# Mutations in a minibinder designed against a DUF3104 domain-containing protein

The target is a DUF3104 domain-containing protein from Cyanobacteriota.

Target sequence: MPPIFLSVKAGMTVICGSTETDDWWMADVIHVDGGARNPGVPTLFQVADVDDGTVRWICADLVTHIVPRV

Starting binder sequence: NIDEEIDKAAEEFARLMSIAKKRLPKASSEQAKSIINFIIHMFRNNMKVLDEEEEKADGEAKEAVKKKKLRFFRRFLRLIRRILGIDQ

Computed backbone of the complex, before any changes:
């Protein structure tokens, strides 16, 4: 299975952190930064925490789920 | 009253979860199936732990556990509302 972060685009909502414990959190993706060596492979995301609005940059592999809209 | 707030949150969670379970399988995306399973698994595990803590706690400690339960219900409600496109 390809890593989930390959599918992450700006405007999406994601789950980050540990999904094995209660250390997960939800964020809106503001910006996707590609790697210098492979621009099609995201390495960092700028996200806004949906609970408190904190904007931070995170490693792409911290994303565990994309929150769909149905 | 915190007990009433918890009951309201639990009723709303059950209602929205029923709607999500009906919609998400029809969407047939792996992301949709994965997020539903995440919600079910994490909600059950967190609530089991918190219910056990509440049962053993007294006084102010019991109230603190109830506040944690309400916070967890509200976090999962926010997630389900995002999935359904009806956030607050």
């Amino acid at each position: 299975m390809p890593p989930i972060f390959l599918s992450v685009k700006a405007g999406m909502t994601v789950i980050c952190g540990s999904t094995e414990t209660d250390d997960w959190w939800m964020a809106d993706v503001i910006h996707v930064d590609g790697g210098a060596r492979n621009p099609g492979v995201p390495t960092l995301f700028q996200v806004a925490d949906v609970d408190d609005g904190t904007v931070r940059w995170i490693c792409a592999d911290l994303v565990t789920h994309i929150v769909p809209r149905v | 009253n915190i007990d009433e707030e918890i009951d309201k949150a639990a009723e709303e969670f059950a209602r929205l979860m029923s709607i999500a379970k009906k919609r998400l399988p029809k969407a047939s995306s792996e992301q949709a199936k994965s997020i539903i399973n995440f919600i079910i698994h994490m909600f059950r595990n967190n609530m089991k732990v918190l219910d056990e803590e509440e049962e053993k706690a007294d006084g102010e400690a019991k109230e603190a556990v109830k506040k944690k339960k309400l916070r967890f219900f509200r976090r999962f409600l926010r997630l389900i509302r995002r999935i359904l496109g009806i956030d607050q």

All structures and binding effects described here come from computation, not experiment.

## 1. R23Q+S34G+R78F

Mutant R23Q+S34G+R78F shows a predicted affinity loss, so the starting design is kept. In binder helix 3, F78 still lies against target M26 and V50 but cannot reproduce the arginine's salt bridge to D51. Binder Q23 loses target V70, and G34 loses a hydrogen bond to target H65. Any of these losses could contribute.

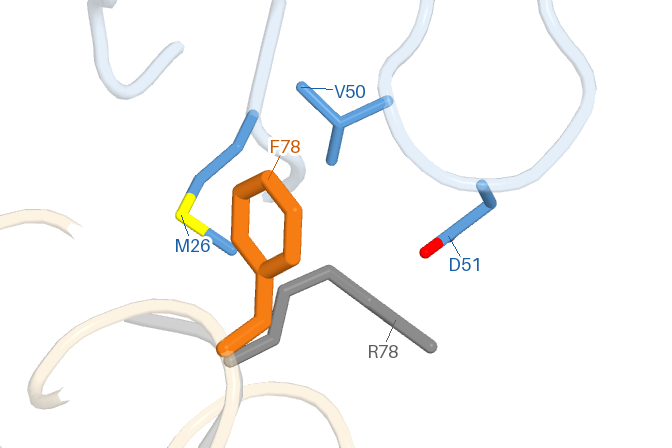
R78F beside target M26, V50 and D51, with the old side chain in gray, the new one in orange and target residues in blue. In every panel, a dashed line is a polar contact in that particular model; the text goes by what most predictions agree on, which may be fewer bonds.

## 2. R23W+F76W+G85Q

Placed in the starting design, R23W+F76W+G85Q shifts predicted binding unfavorably and is dropped. Beforehand, binder R23 rests on target V70, F76 meets target W24, and loop residue G85 grazes target R69. All three side chains grow, which may crowd the interface, but the mutant cannot be positioned reliably enough to check.

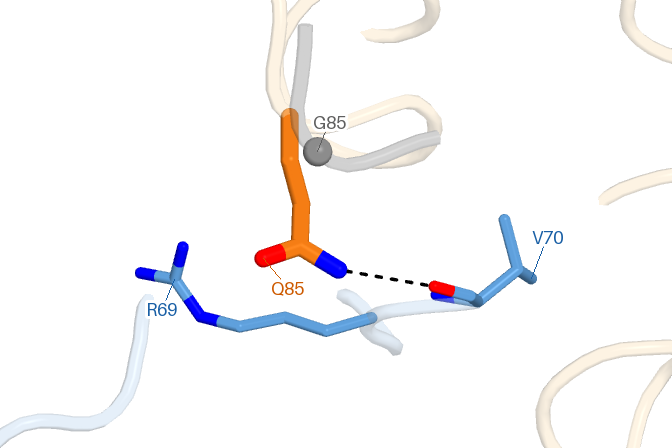
G85Q near target R69 and V70.

## 3. L24A+F72W

L24A+F72W is predicted to leave binding about unchanged and is not retained. Binder position 24 has no persistent target contact before or after. In helix 3, the larger ring of W72 keeps target D22 and also reaches target W24, without evident benefit.

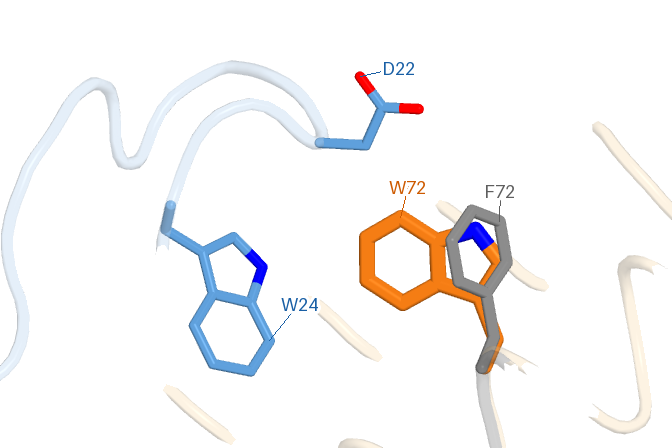
F72W with target D22 and W24.

## 4. M42K+R78F+I83L

Predicted affinity falls for M42K+R78F+I83L, and the starting design stands. In binder helix 2, M42 leans on target T19 and T21, whereas K42 hydrogen bonds to their backbones. Binder L83 preserves a backbone hydrogen bond with target V70 and adds contact with P68. As in mutant 1, F78 forfeits the salt bridge to target D51, a plausible shared cause.

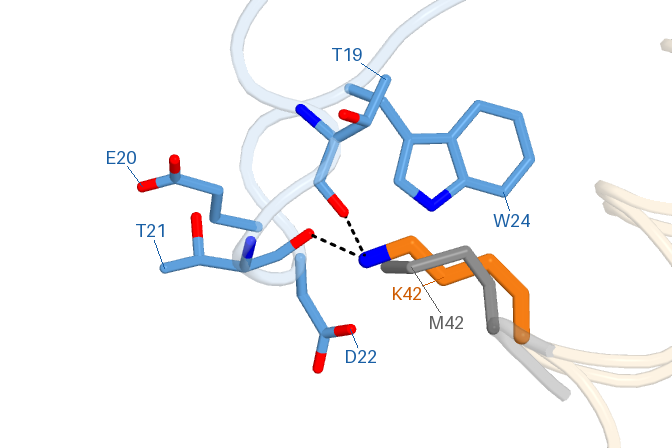
M42K beside target T19, E20, T21, D22 and W24.

## 5. F38S+F76Y+R82Q

Introducing F38S+F76Y+R82Q weakens modelled binding, and the mutant is discarded. Binder F38 covers target I15, T19, W24 and H65, a surface the small serine no longer holds. Binder Y76 stays on target W24. Q82 keeps a hydrogen bond to target T13 but, being neutral, loses the salt bridge to D28. Lost packing and lost charge pairing may both matter.

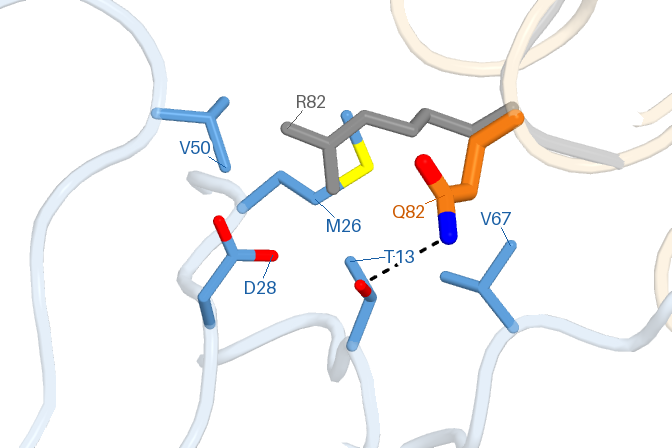
R82Q among target T13, M26, D28, V50 and V67.

## 6. Q31A+S34A

Against the starting design, Q31A+S34A is expected to bind about equally well and is not adopted. In binder helix 2, position 31 trades target I66 for P68, and A34 gives up the hydrogen bond to target H65. That bond appears dispensable, at least in this pairing.

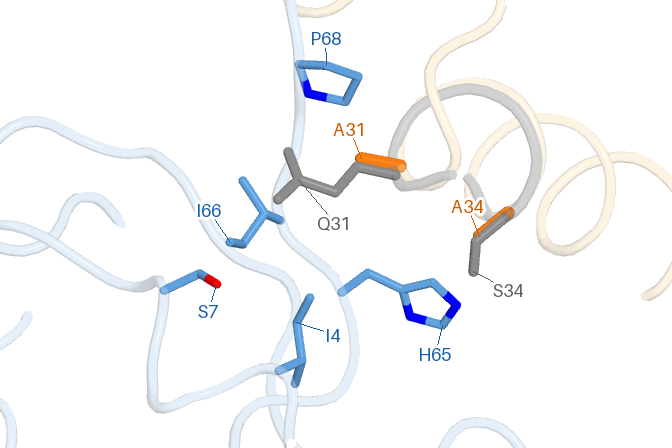
Q31A+S34A with target I4, S7, H65, I66 and P68.

## 7. K26G+K68R+F76L

Mutant K26G+K68R+F76L yields a predicted affinity gain and becomes the best design so far. Binder L76 touches target W24, as the phenylalanine does, while binder positions 26 and 68 make no stable target contact in either form. Leucine may fit beside the target's indole ring more easily than an aromatic does, but the contacts do not explain the gain.

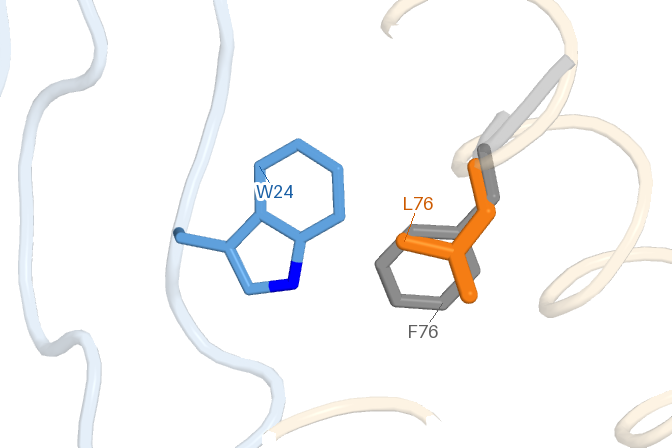
F76L next to target W24.

## 8. E30L+R78Y+R82L

Placed in the best design so far, E30L+R78Y+R82L shifts predicted binding sharply downward and is rejected. Binder E30 only brushes target M1, but R78 and R82 pair with target D51 and D28, respectively. The mutant has no dependable bound arrangement. Removing both positive charges opposite these aspartates is a likely cause.

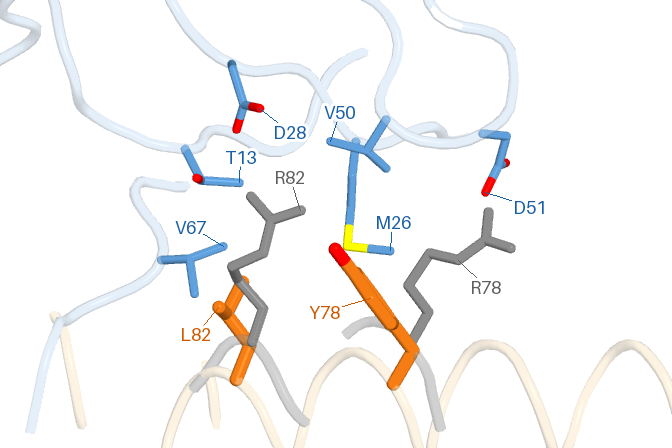
R78Y+R82L facing target T13, M26, D28, V50, D51 and V67.

## 9. P25S+A27Y+I40M

P25S+A27Y+I40M is predicted to make a better binder and is carried forward as the best design so far. Binder positions 25 and 40 have no lasting target contact, and loop residue Y27 touches target V70 less than the alanine does. Elsewhere, binder L24 replaces R23 against V70, M42 regains target T19, and N46 hydrogen bonds to the T19 backbone. The benefit may therefore be indirect, through a reseating of the binder.

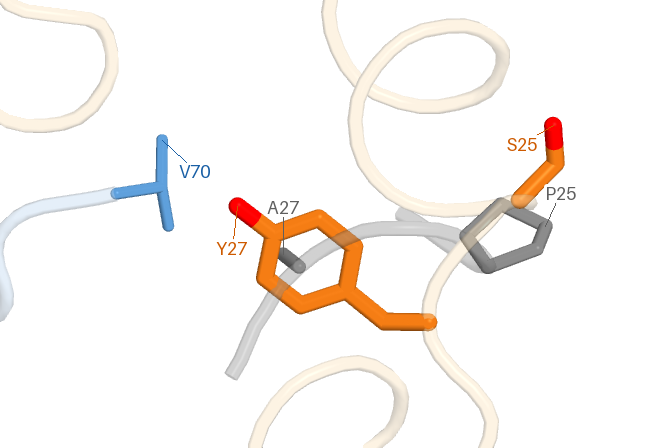
P25S+A27Y near target V70, with the old binder superimposed on the new pose.

## 10. L24M+R75Q

Mutant L24M+R75Q shows a large predicted affinity loss and is dropped. Binder M24 remains on target V70. In helix 3, Q75 retains both the packing and the backbone hydrogen bond with target W24 but loses the salt bridge to D51, suggesting that charge matters here. Binder N46 also loses hydrogen bonds to the backbone of target T19 and D22.

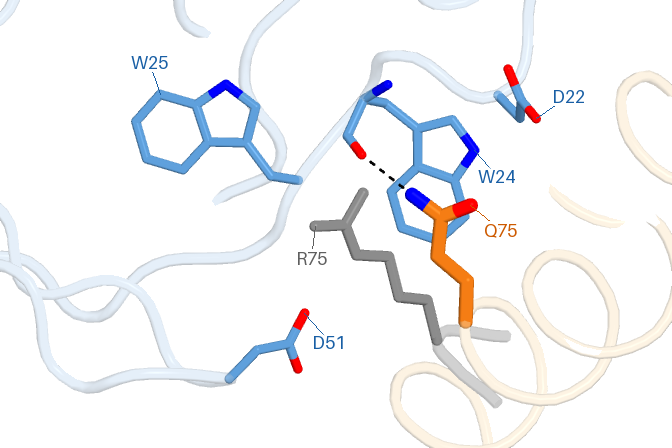
R75Q with target D22, W24, W25 and D51.

## 11. N46H+R82Y+L84M

Adding N46H+R82Y+L84M greatly weakens computed binding, so none is kept. In the best design so far, binder N46 hydrogen bonds to target W24 and the backbone of T19, T21 and D22. Binder R82 engages target T13 and D28, and L84 skims V70. The mutant's placement is uncertain, but rings at 46 and 82 probably cannot reproduce those polar contacts.

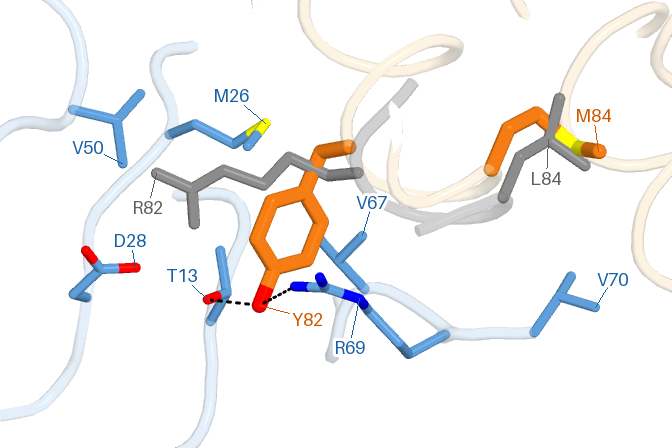
R82Y+L84M near target T13, M26, D28, R69 and V70.

## 12. R71F+R75K+L79F

Against the best design so far, R71F+R75K+L79F is predicted to give a much poorer binder and is set aside. Before mutation, binder helix 3 pairs R71 with target D22 and R75 with D51, while L79 nestles among target I15, M26 and V67. No trustworthy complex emerges afterward. Lost charge at 71, shorter reach at 75 and excess bulk at 79 are all possible causes.

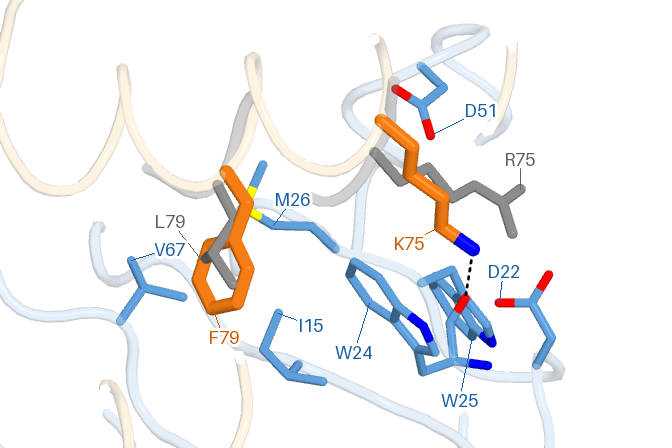
R75K+L79F with target I15, D22, W24, M26, D51 and V67.

## 13. N46D+L50I

Predicted affinity declines for N46D+L50I, which is not retained. In binder helix 2, D46 keeps the hydrogen bond to target W24 but loses those to the loop backbone, and I50 loses target D22. Aspartate lacks asparagine's amide donor and brings negative charge to an acidic loop, which could account for the decline.

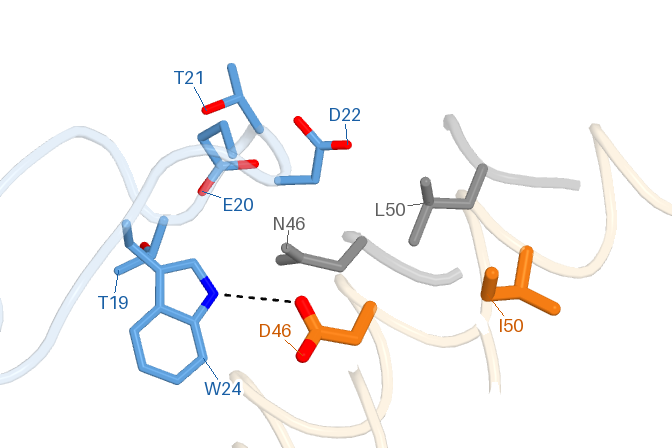
N46D+L50I beside target T19, E20, T21, D22 and W24.

## 14. F38M+N45S

Introducing F38M+N45S shifts predicted binding favorably, and this mutant becomes the best design so far. Binder M38 keeps target H65 and exchanges I15 for P68, while binder M42 takes up I15. Binder S45 hydrogen bonds to the target T19 backbone instead of E20, which now bonds to binder H41. Flexible methionine and small serine may let helix 2 settle more closely, though their effects are not separated.

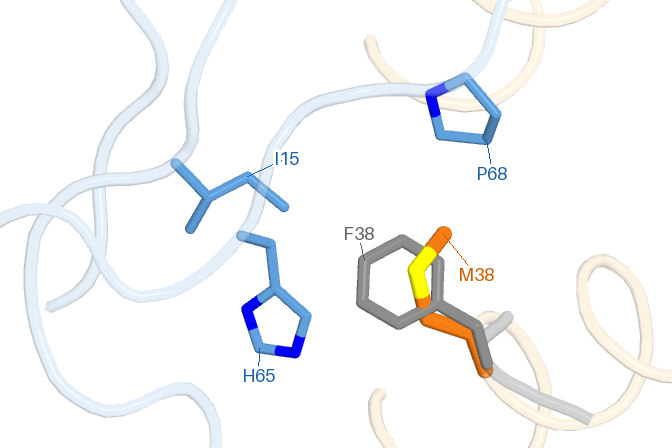
F38M with target I15, H65 and P68.

## 15. R44E+E52K+F73L

R44E+E52K+F73L is expected to leave a far weaker binder and is discarded. None of these binder positions consistently touches the target before or after, so direct contacts offer no explanation. Binder L24 and M38 lose target V70 and P68, respectively, and H41 loses its hydrogen bond to E20, perhaps because packing or charge changes within the binder.

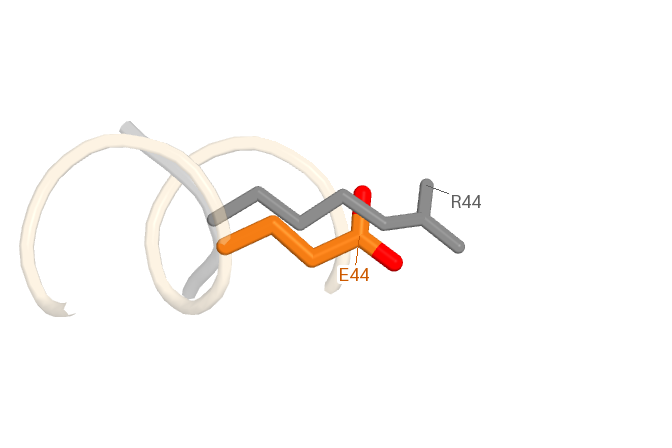
R44E with the old binder superimposed on the new pose and no target residue near enough to draw.

## 16. K8R+K56A+L70I

Mutant K8R+K56A+L70I shows approximate parity in predicted affinity, and the best design so far stands. The mutations fall one in each binder helix, at positions without sustained target contact, and the interface is unaltered.

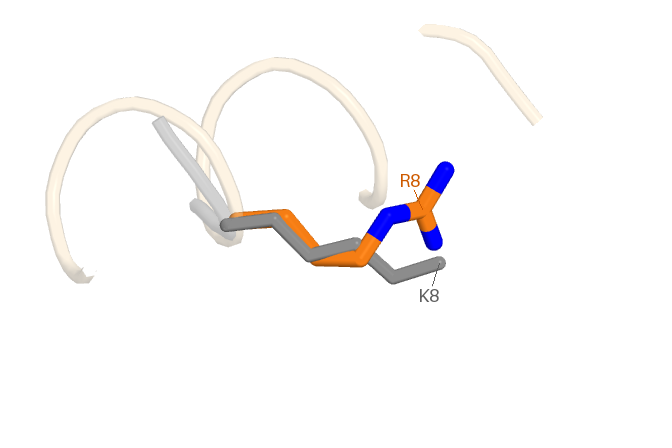
K8R, with no target residue close enough to show.

## 17. L24I+R68N

Placed in the best design so far, L24I+R68N strongly reduces modelled binding and is rejected. Binder I24 still meets target V70. R68, which makes no stable contact when first introduced, by now forms a salt bridge with target D22, and the short, neutral asparagine loses it. This may drive the decline, although branching at 24 could also contribute.

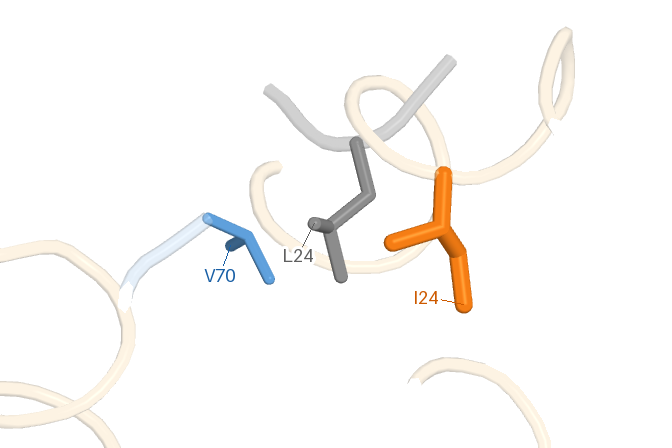
L24I against target V70.

## 18. I35V+R82G+L84H

I35V+R82G+L84H is predicted to give a much poorer binder and is dropped. Binder V35 keeps target P68, and position 84 remains at the fringe of V70. G82 loses the hydrogen bond to target T13, the salt bridge to D28 and the packing against M26 and V50. Glycine also tends to destabilize helices, making R82G the leading suspect.

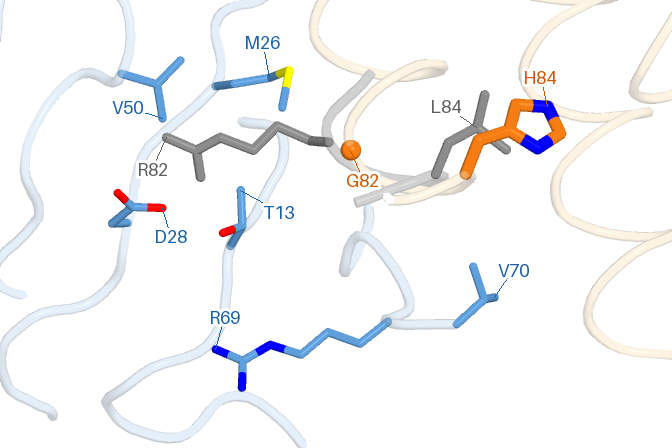
R82G+L84H with target T13, M26, D28, V50, R69 and V70.

## The final design and what the target favors

The best design overall is mutant 14, which accumulates K26G+K68R+F76L, P25S+A27Y+I40M and F38M+N45S. It is predicted to bind far better than the starting design, with a confidently modelled interface.

Final binder sequence: NIDEEIDKAAEEFARLMSIAKKRLSGYSSEQAKSIINMIMHMFRSNMKVLDEEEEKADGEAKEAVKKRKLRFFRRLLRLIRRILGIDQ

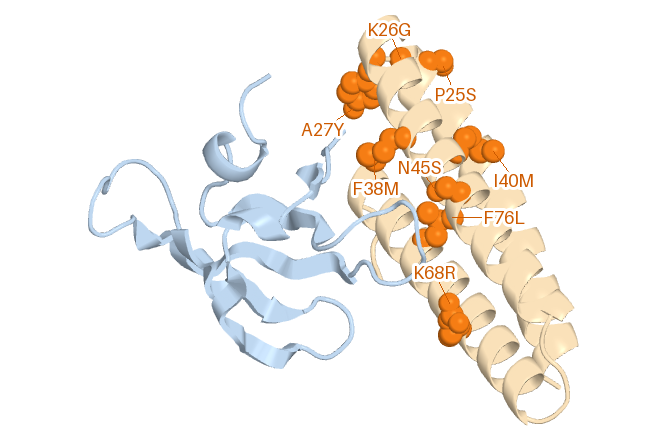
The final complex, with the target in pale blue, the binder in pale orange and side chains that differ from the start as orange spheres.

The predictions favor arginines along binder helix 3 opposite the target's aspartates: R68 and R71 at D22, R75 and R78 at D51, and R82 at D28. Nonpolar side chains accompany them, with binder F72 on target W24, L79 on I15, M26 and V67, and I83 on P68 and V70. Binder L24 and Y27 also cover V70.

On binder helix 2, the models favor flexible methionines at 38, against target H65 and P68, and at 42, against I15, T19 and W24. Polar H41, S45 and N46 supply hydrogen bonds to the target loop from T19 to D22.

Because every mutant combines mutations, single-position preferences remain inferences. With that limit, the predictions argue against neutralizing the helix 3 arginines, replacing the amide at 46 with an acid or a ring, shrinking 38 to serine, or adding aromatic bulk at 76 and 79.